# An antibody on the edge strands and loops of an IS110 transposase

## The surface being covered

Let's begin with the target, an IS110 family transposase from Corynebacterium, or possibly one domain of it. The binder is an antibody Fv, and it covers a patch built from the start of the chain, a turn that follows the first strands, the end of a helix, and the loop and strand after that helix. The patch is mixed in character. Acidic side chains are scattered across it, a few basic ones sit among them, and there are small greasy areas between.

Target: MAYDFVIGMDVGKYFHHACVLDPQGRQVLSKRINQHEGSLRKIFGKFLTSDAEVLVVVDQPNNIGRLTVTVAQAIGADVRYLPGL

Starting heavy and light chains: VH: QVQLQQSGPGLVKPSGTLSLTCAVSGASSSDLRGLSWVRQSPGRGLEWIGGIGRRGNLLYSPSLKSRVTMSVDQPKNQFSLHLTSVTAADTAVYYCARSYLGSYYWGQGTLVTVSS VL: DIQLTQSPSSLSVSVGDRVTITCRASQAIDTLIAWYQQKPGKAPKLLLYADTKLESGVPSRFSGSGSGTDFTLTISSLQPEDFATYYCQHKYDRTFFGGGTKVEIK

Here is the predicted structure of the unmutated complex.
């Protein structure tokens, strides 16, 4: 599956670092995101359009990463775990 | 490197049907999502007609939906536009375009003139 | 529906001038803005994607900025090949284009 955007999430207890990459691996956005459903929906929704495939990659899918994974899946993005982000 | 090649007649009679085809070739040419038709006229500028969503669903401009049909020929990697009941107001350059990072990579354009 | 209003609709400028073109959305945009250059008889050419990123082969004199409802395209020092019409674009479930800004030689 080819993705239009890959969103790398360095998840944290109070906030996350989001790094969004294009298909050539170039950074299109780097932003601090609060640990809050509304903030996560906003950043993921910026890239998930009607014809865009989005992959969200988390460094921790359970515990502190569970909200991030749940929100990403709820809006229709694919989610993968990649240790060492 | 995706290539977009447009074909179809450039002259259509009033009340007739405008028909255009976009052939996709190159890497990932079997993935037709994000393809769209866009037209450009002096009076309305650039106007999105419709396109293919990420699930292969067809999306249509509400203002044109009653007159527009789009179709996909997956074996041939082709995406076609049919606009019925045309008038002079439908005279425009028609573009096939593919989404890239929320932006478009454009075909060469086809001038379609609606004239008696 | 989101409307994109470009200003100015045209401007008369000289080689070497700094050019700023604005694109205003009728409501705050949560998706990315793109900018295109179009010369007569040609298809639009992508200049900037993802708000501020230069497409490959586009000179660094082109830059983009803005957020929310207000976005700009800047040409820092206009060159003879930059006389053209410029469009902004926003895409979500549908695609919306600005009305264009024609940059002409003074």
């Amino acid at each position: 599956m080819a993705y239009d955007f890959v969103i790398g999430m360095d998840v944290g207890k109070y906030f996350h670092h989001a790094c969004v990459l294009d298909p050539q691996g170039r950074q299109v956005l780097s932003k601090r995101i609060n640990q809050h459903e509304g903030s996560l929906r906003k950043i993921f929704g910026k890239f998930l359009t009607s014809d865009a495939e989005v992959l969200v990659v988390v460094d921790q899918p359970n515990n502190i990463g569970r909200l991030t994974v749940t929100v990403a899946q709820a809006i229709g993005a694919d989610v993968r775990y990649l240790p060492g982000l | 490197q995706v290539q977009l090649q447009q074909s179809g007649p450039g002259l259509v009679k009033p009340s007739g049907t405008l028909s255009l085809t976009c052939a996709v070739s190159g890497a990932s040419s079997s993935d037709l999502r994000g393809l769209s038709w866009v037209r450009q006229s002096p009076g309305r500028g650039l106007e999105w007609i419709g396109g293919i969503g990420r699930r292969g669903n067809l999306l249509y401009s509400p203002s044109l939906k009653s007159r527009v049909t789009m179709s996909v020929d997956q074996p041939k990697n082709q995406f076609s536009l049919h606009l019925t009941s045309v008038t002079a107001a439908d005279t425009a350059v028609y573009y096939c375009a593919r989404s890239y990072l929320g932006s478009y990579y454009w075909g060469q354009g086809t001038l379609v003139t609606v004239s008696s | 529906d989101i409307q994109l209003t470009q200003s100015p609709s045209s401007l008369s400028v000289s080689v070497g001038d700094r050019v700023t073109i604005t694109c205003r959305a009728s409501q705050a945009i949560d998706t990315l803005i793109a900018w295109y250059q179009q010369k007569p008889g040609k298809a639009p050419k992508l200049l900037l994607y993802a708000d501020t990123k230069l497409e490959s082969g586009v000179p660094s004199r082109f830059s983009g900025s803005g957020s929310g409802t207000d976005f700009t395209l800047t040409i820092s020092s206009l060159q003879p090949e930059d006389f053209a019409t410029y469009y902004c674009q926003h895409k979500y479930d549908r695609t919306f284009f600005g009305g264009g800004t024609k940059v002409e030689i003074k």

Residues are numbered sequentially along each chain, not by an antibody scheme. Nothing here is measured: the structures are modelled, and each effect comes from comparing the interface scores that a structure prediction model gives to two designs.

In the starting model, the heavy chain faces the target's acidic residues. Heavy R33 pairs with D4, and heavy R54 lies along the stretch from L48 to E53. The light chain takes the helix end and its surroundings: light L32 rests on F5, K46 and F47, light D51 pairs with K46, and light K91 pairs with the target's D51. Each mutant below is compared with the parent sequence, meaning the best design up to that point.

## The third heavy loop, between D51 and the D22 turn

The first mutant carries one substitution, heavy S99→Y. The serine is a small residue in the third heavy loop, and it hydrogen-bonds to the target's D51. Tyrosine keeps a hydroxyl but adds a large ring.

The modelled interface deteriorates, so the parent sequence stays. The model gives no reliable placement for the new tyrosine. Its size is the likely problem, since the polar group is still there.

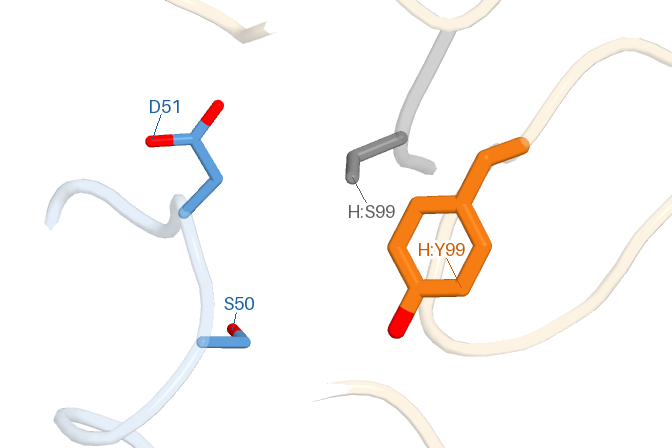
Heavy S99→Y beside the target's S50 and D51, with the old side chain in gray, the new one in orange and the target's residues in blue. Throughout, dashed lines are the polar contacts of just the one model drawn; the text follows the consensus of the predictions, so the two can differ.

The second mutant combines four substitutions: heavy L101→S, light L32→Y, light D93→Q and light R94→G. Heavy L101 packs against F5, D22 and P23, while light L32 covers F5, K46 and F47. Light D93 only grazes S50, and light R94 has no lasting contact with the target.

Predicted affinity decreases, and the parent sequence is kept. None of the four new residues settles into a dependable position. Two greasy contacts are replaced by more polar side chains, which may contribute, but the substitutions came together and the loss can't be assigned to any one of them.

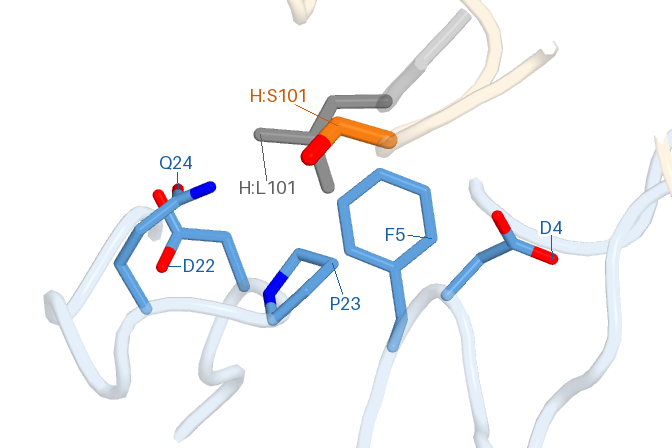
Heavy L101→S, from the four-substitution mutant, near the target's D4, F5, D22, P23 and Q24.

Now back to heavy S99, this time with S99→A. The size hardly changes, but the hydroxyl that reaches D51 is gone.

This mutant, too, is inferior by the score, and the parent sequence carries on. The alanine's position is not predicted with confidence. Alanine can't make the serine's side-chain hydrogen bond, and that is the simplest explanation. Taken with the tyrosine result, it suggests a position that wants a side chain both small and polar.

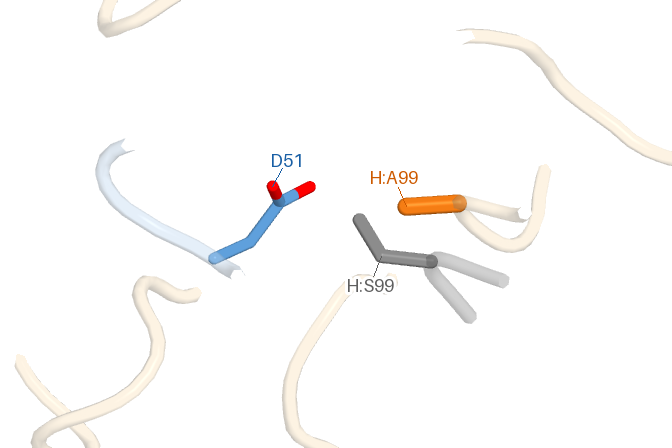
Heavy S99→A beside the target's D51.

## Heavy R54 and the light-chain loops, from L48 to E53

Heavy R54, in the second heavy loop, is one of the busiest residues in the starting interface. It packs along L48, S50, D51 and E53, its side chain hydrogen-bonds to the backbone of T49, and its own backbone bonds to that of S50. The next mutant makes it R54→N, which is shorter and still polar, but uncharged.

The substitution is predicted to destabilize the complex, so R54 remains in the parent sequence. The model can't place the asparagine reliably. Losing a long, positive side chain next to D51 and E53 is a reasonable explanation.

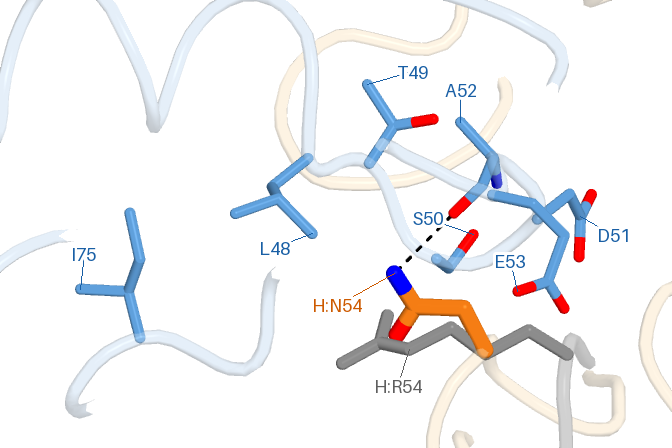
Heavy R54→N near the target's L48, T49, S50, D51, A52, E53 and I75.

On the light chain, the next substitution is L32→W, made alone. The leucine sits in the first light loop against F5, K46 and F47. Tryptophan is also largely nonpolar, and it is much bigger. Would you expect the extra surface to help?

The score shows a predicted loss, and the leucine stays. No convincing pose emerges for the tryptophan. Greasy character is preserved here, so the sheer bulk of the new side chain is the likelier difficulty.

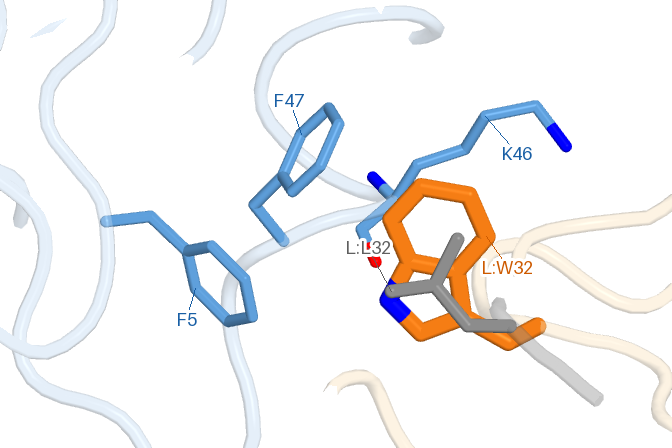
Light L32→W near the target's F5, K46 and F47.

Light Y92, in the third light loop, packs its side chain on T49, while its backbone hydrogen-bonds to S50. The mutant is Y92→G, which removes the side chain altogether.

By the score, the mutant is inferior to the parent sequence, which is unchanged. The glycine's placement is uncertain. What is plainly missing is the ring that covered T49, and glycine may also leave the loop more flexible.

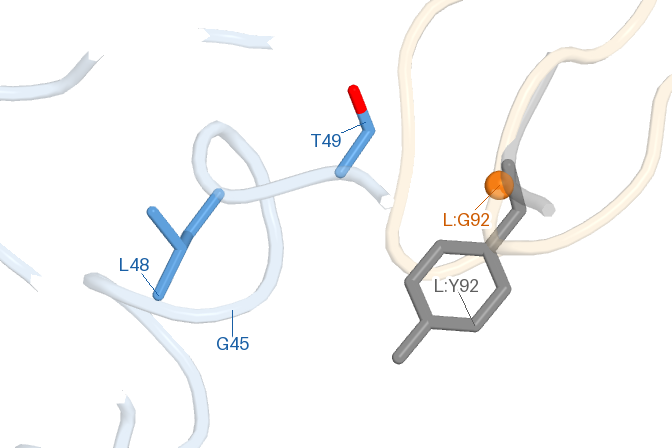
Light Y92→G near the target's G45, L48 and T49.

## Heavy L101 and heavy R33, around D22 and D4

The following mutant returns to heavy L101, which still packs on F5, D22 and P23, and makes it L101→F. This is a larger, aromatic side chain, and it arrives without companions.

The modelled interface deteriorates again, and L101 is retained. The phenylalanine has no trustworthy pose. A plausible reading is that the ring adds greasy surface but has nothing to offer the charge on D22.

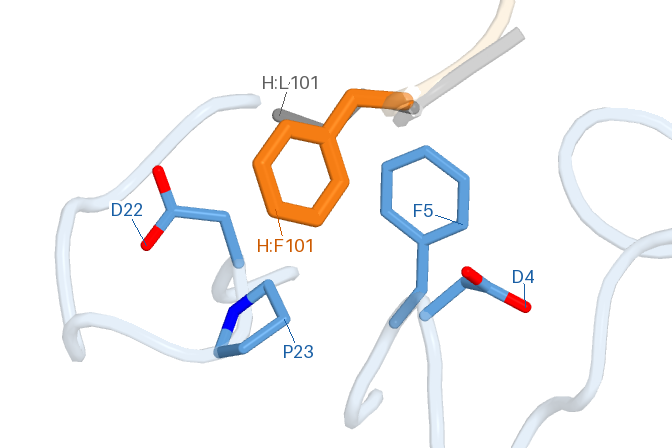
Heavy L101→F near the target's D4, F5, D22 and P23.

Next comes another set of four: heavy R33→K, heavy Y100→K, light Y49→Q and light A50→Y. Heavy R33 has a rich set of contacts, with a salt bridge to D4, side-chain hydrogen bonds to the backbone of A2 and D51, and packing on E53. Heavy Y100 hydrogen-bonds to Q24. Light Y49 only brushes D22 and R26, and light A50 only brushes V28.

This combination is predicted to weaken binding, so none of it is carried forward. All four new side chains lack a confident position. Lysine at 33 keeps the positive charge, so loss of charge there is not an obvious cause, and nothing separates the effects of the four.

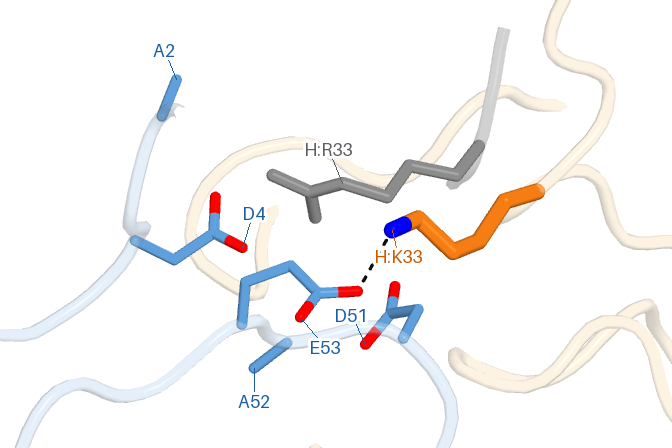
Heavy R33→K, from the four-substitution mutant, near the target's A2, D4, D51, A52 and E53.

## Heavy R54 and light Y92 again

Heavy R54 now becomes F. The parent arginine still spans L48 to E53 and holds the backbone of T49. Phenylalanine offers a broad nonpolar ring instead.

Predicted affinity falls, and the arginine stays. The phenylalanine isn't placed with any certainty. An uncharged, greasy ring is probably a poor match for D51 and E53.

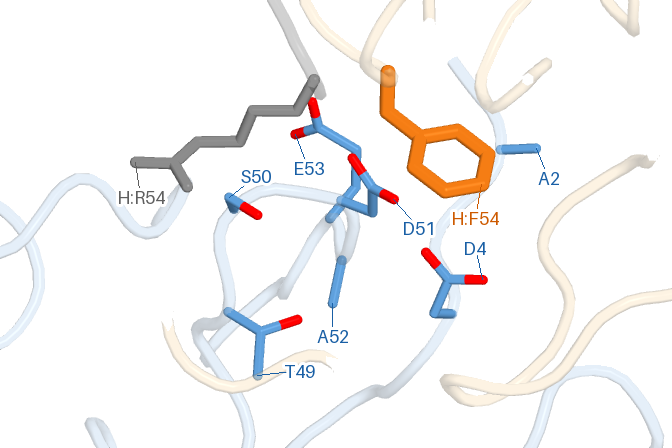
Heavy R54→F near the target's A2, D4, T49, S50, D51, A52 and E53.

A third option at the same residue is R54→H. Histidine is polar and can carry a positive charge, though it is shorter than arginine and often neutral.

It also scores below the parent sequence, which doesn't change. The histidine's pose is unreliable. Asparagine, phenylalanine and histidine have all now fallen short, and all three lack arginine's combination of length and lasting positive charge.

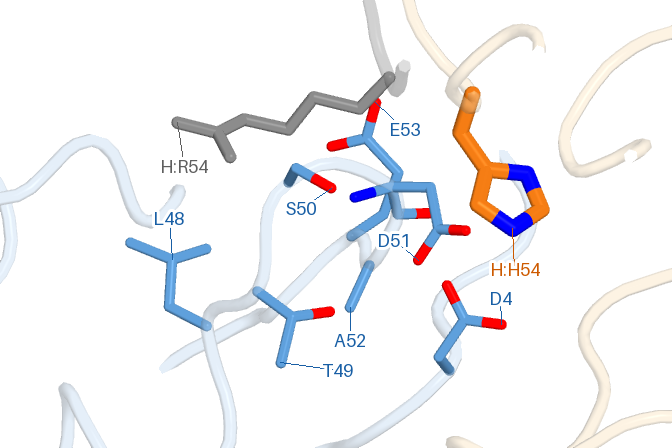
Heavy R54→H, laid onto the earlier design's pose, near the target's D4, L48, T49, S50, D51, A52 and E53.

At light Y92, with its ring on T49, the next substitution is Y92→V. Valine keeps some nonpolar bulk but has no ring and no hydroxyl.

The score records a predicted loss here as well, and Y92 is kept. The model is unsure where the valine goes. Like glycine, valine can't replace the tyrosine's wide aromatic side chain over T49.

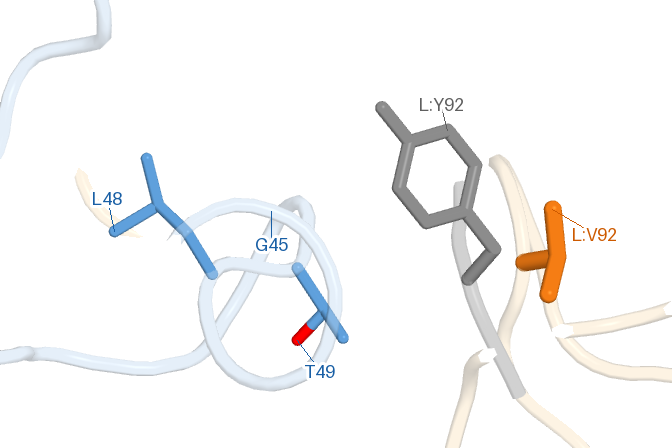
Light Y92→V near the target's G45, L48 and T49.

## Both chains at once, from F5 to E53

This mutant has four substitutions: heavy R33→H, heavy Y104→W, light L32→F and light K53→M. Heavy R33 is the residue paired with D4. Heavy Y104 has no steady contact with the target. Light L32 covers F5, K46 and F47. Light K53 packs on V28, and its side chain hydrogen-bonds to the backbone of Q27. Giving up the salt bridge to D4 looks costly on paper, so this is a good one to guess.

The modelled interface improves, and all four substitutions enter the parent sequence. Heavy H33 now only skims E53, and heavy W104 comes lightly against D51. Light F32 packs on F5 and F47, while light M53 lies on R26 and V28. Nearby, heavy S99 shifts its hydrogen bond to the backbone of D51, and the backbone of light L54 gains a bond to R26. There are losses too, since heavy R54 no longer packs on E53, nor heavy L101 on F5. The nonpolar light-chain side chains may suit F5, F47 and V28, but no substitution was tested alone, so the credit is shared.

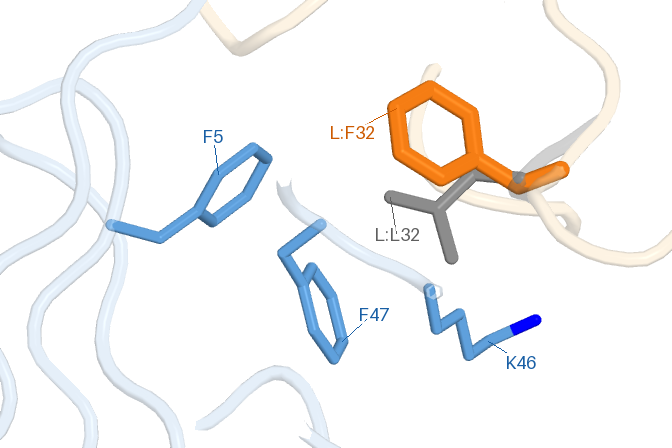
Light L32→F, from the four-substitution mutant, near the target's F5, K46 and F47.

## The tip of the third heavy loop and the loop behind it

Heavy L101 comes up once more, and in the new parent sequence it packs only on P23. The substitution is L101→R, which swaps a greasy side chain for a long, positive one. D22 is close by, but so is the target's own R26.

The mutant is far superior by the score, and R101 joins the parent sequence. The arginine forms a salt bridge with D22, hydrogen-bonds to Q24 and packs on D22 and P23, while its backbone bonds to D4. Heavy Y100 now packs on P23 and bonds to Q24, and heavy S99 bonds to D51 again. The likely reason is opposite charge, with a positive side chain meeting D22. The nearby R26 is a blemish, apparently outweighed.

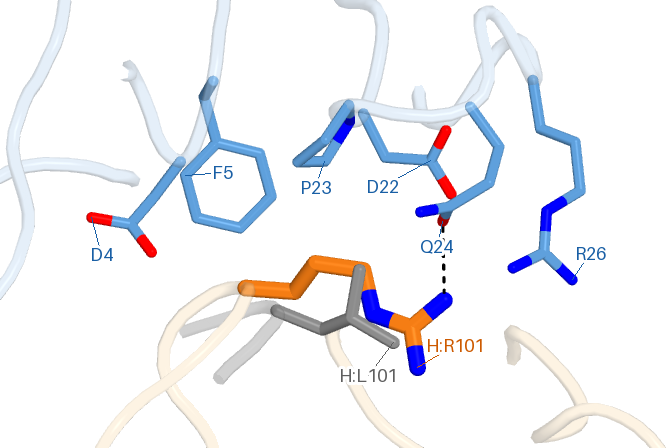
Heavy L101→R near the target's D4, F5, D22, P23, Q24 and R26.

Heavy S29 lies in the first heavy loop and has no steady contact with the target. The mutant makes it S29→I, from small and polar to branched and greasy.

The substitution is predicted to stabilize the complex, and I29 is carried forward. Yet the isoleucine doesn't touch the target steadily either. The changes appear elsewhere: heavy H33 now packs on A2 and hydrogen-bonds to its backbone and to D4, while heavy R54 loses packing on A52 and light K91 loses packing on T49. Any benefit would have to be indirect, perhaps through the shape of the loop, and the contacts don't settle it.

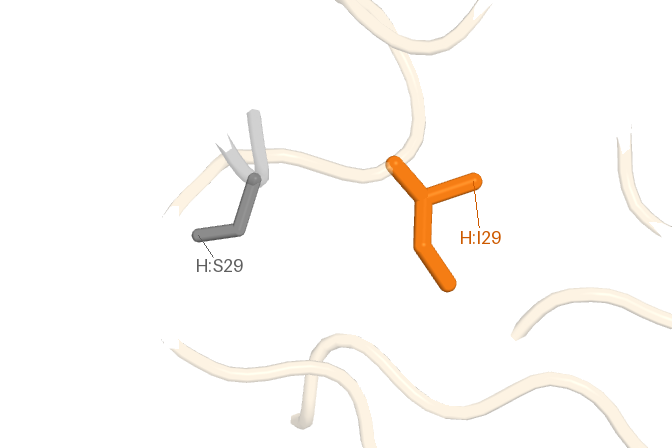
Heavy S29→I, with the old binder laid onto the new pose and no target residue close enough to be drawn.

## Heavy R55 and its neighbors, facing E53 and G76

The next mutant groups heavy R55→K, heavy Y100→N, light F32→L and light L54→W. Heavy R55 has a salt bridge with E53 and a side-chain hydrogen bond to the backbone of G76. Heavy Y100 packs on P23 and bonds to Q24. Light F32 packs on F5, F47 and T49, and light L54 uses its backbone to bond to R26.

The result is a large predicted loss, and the parent sequence stands. None of the new side chains is confidently placed. Several good contacts are disturbed at once, including the aromatic one at light 32, but this mutant can't say which matters most.

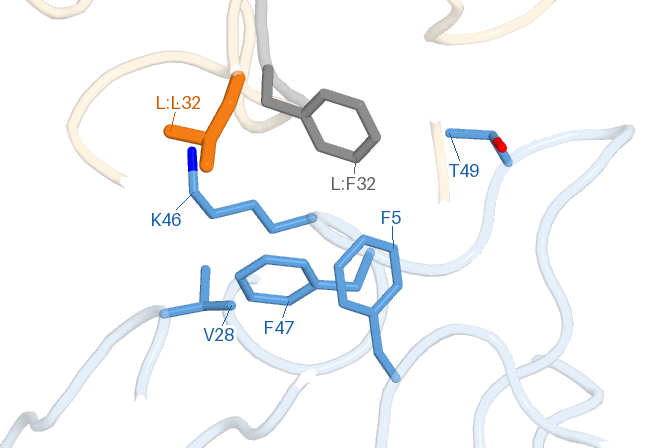
Light F32→L, from the four-substitution mutant and laid onto the earlier design's pose, near the target's F5, V28, K46, F47 and T49.

Heavy R55→K is then made alone. The arginine's partners are again E53 and G76, and lysine keeps the positive charge.

The score is essentially level, so the parent sequence keeps R55. Lysine makes no steady contact with the target, which means the modelled loss of the salt bridge costs little. The retained charge near E53 may help explain that. It also suggests that R55→K alone doesn't account for the large loss in the previous mutant.

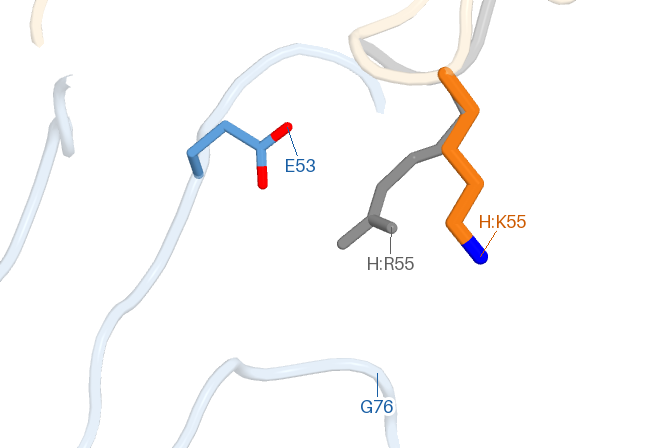
Heavy R55→K near the target's E53 and G76.

## The complete interface

The best design overall is therefore the parent sequence as it stands after heavy S29→I. It differs from the start by heavy S29→I, R33→H, L101→R and Y104→W, and by light L32→F and K53→M. It is predicted to be far superior to the starting design.

Final heavy and light chains: VH: QVQLQQSGPGLVKPSGTLSLTCAVSGASISDLHGLSWVRQSPGRGLEWIGGIGRRGNLLYSPSLKSRVTMSVDQPKNQFSLHLTSVTAADTAVYYCARSYRGSWYWGQGTLVTVSS VL: DIQLTQSPSSLSVSVGDRVTITCRASQAIDTFIAWYQQKPGKAPKLLLYADTMLESGVPSRFSGSGSGTDFTLTISSLQPEDFATYYCQHKYDRTFFGGGTKVEIK

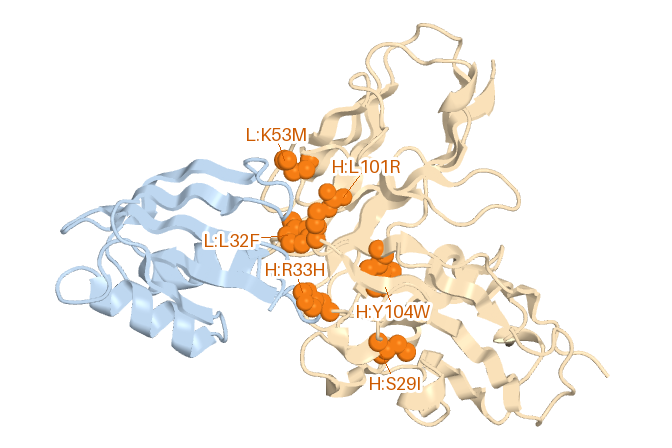
The whole final complex, with the target in pale blue, the binder in pale orange and the side chains that differ from the start as orange spheres.

## What this target wants from a binder

The predictions favor matching charge on the heavy side. Heavy 54 wants arginine along L48 to E53, as asparagine, phenylalanine and histidine each score worse alone. Heavy 101 wants arginine, which reaches D22 and Q24. Phenylalanine fails there alone, and serine fails within a group. Heavy 99, facing D51, favors a small side chain with a hydroxyl, so avoid both bulk and the loss of polarity.

On the light side, the predictions favor aromatic rings of the right size. Tyrosine at 92 covers T49 better than glycine or valine. Phenylalanine at 32 looks well suited to F5 and F47, though it was only ever changed in company, while tryptophan alone scores worse than the original leucine. Methionine at 53 is promising beside V28, with the same caution.

Some positions remain open. Histidine at heavy 33 and tryptophan at heavy 104 arrived in a successful group, so their own value is unknown. Heavy 55 appears to accept lysine as readily as arginine. Heavy 29 favors isoleucine for reasons the contacts don't show. The salt bridges from light D51 to the target's K46, and from light K91 to the target's D51, were never tested, and keeping them is simply the cautious choice.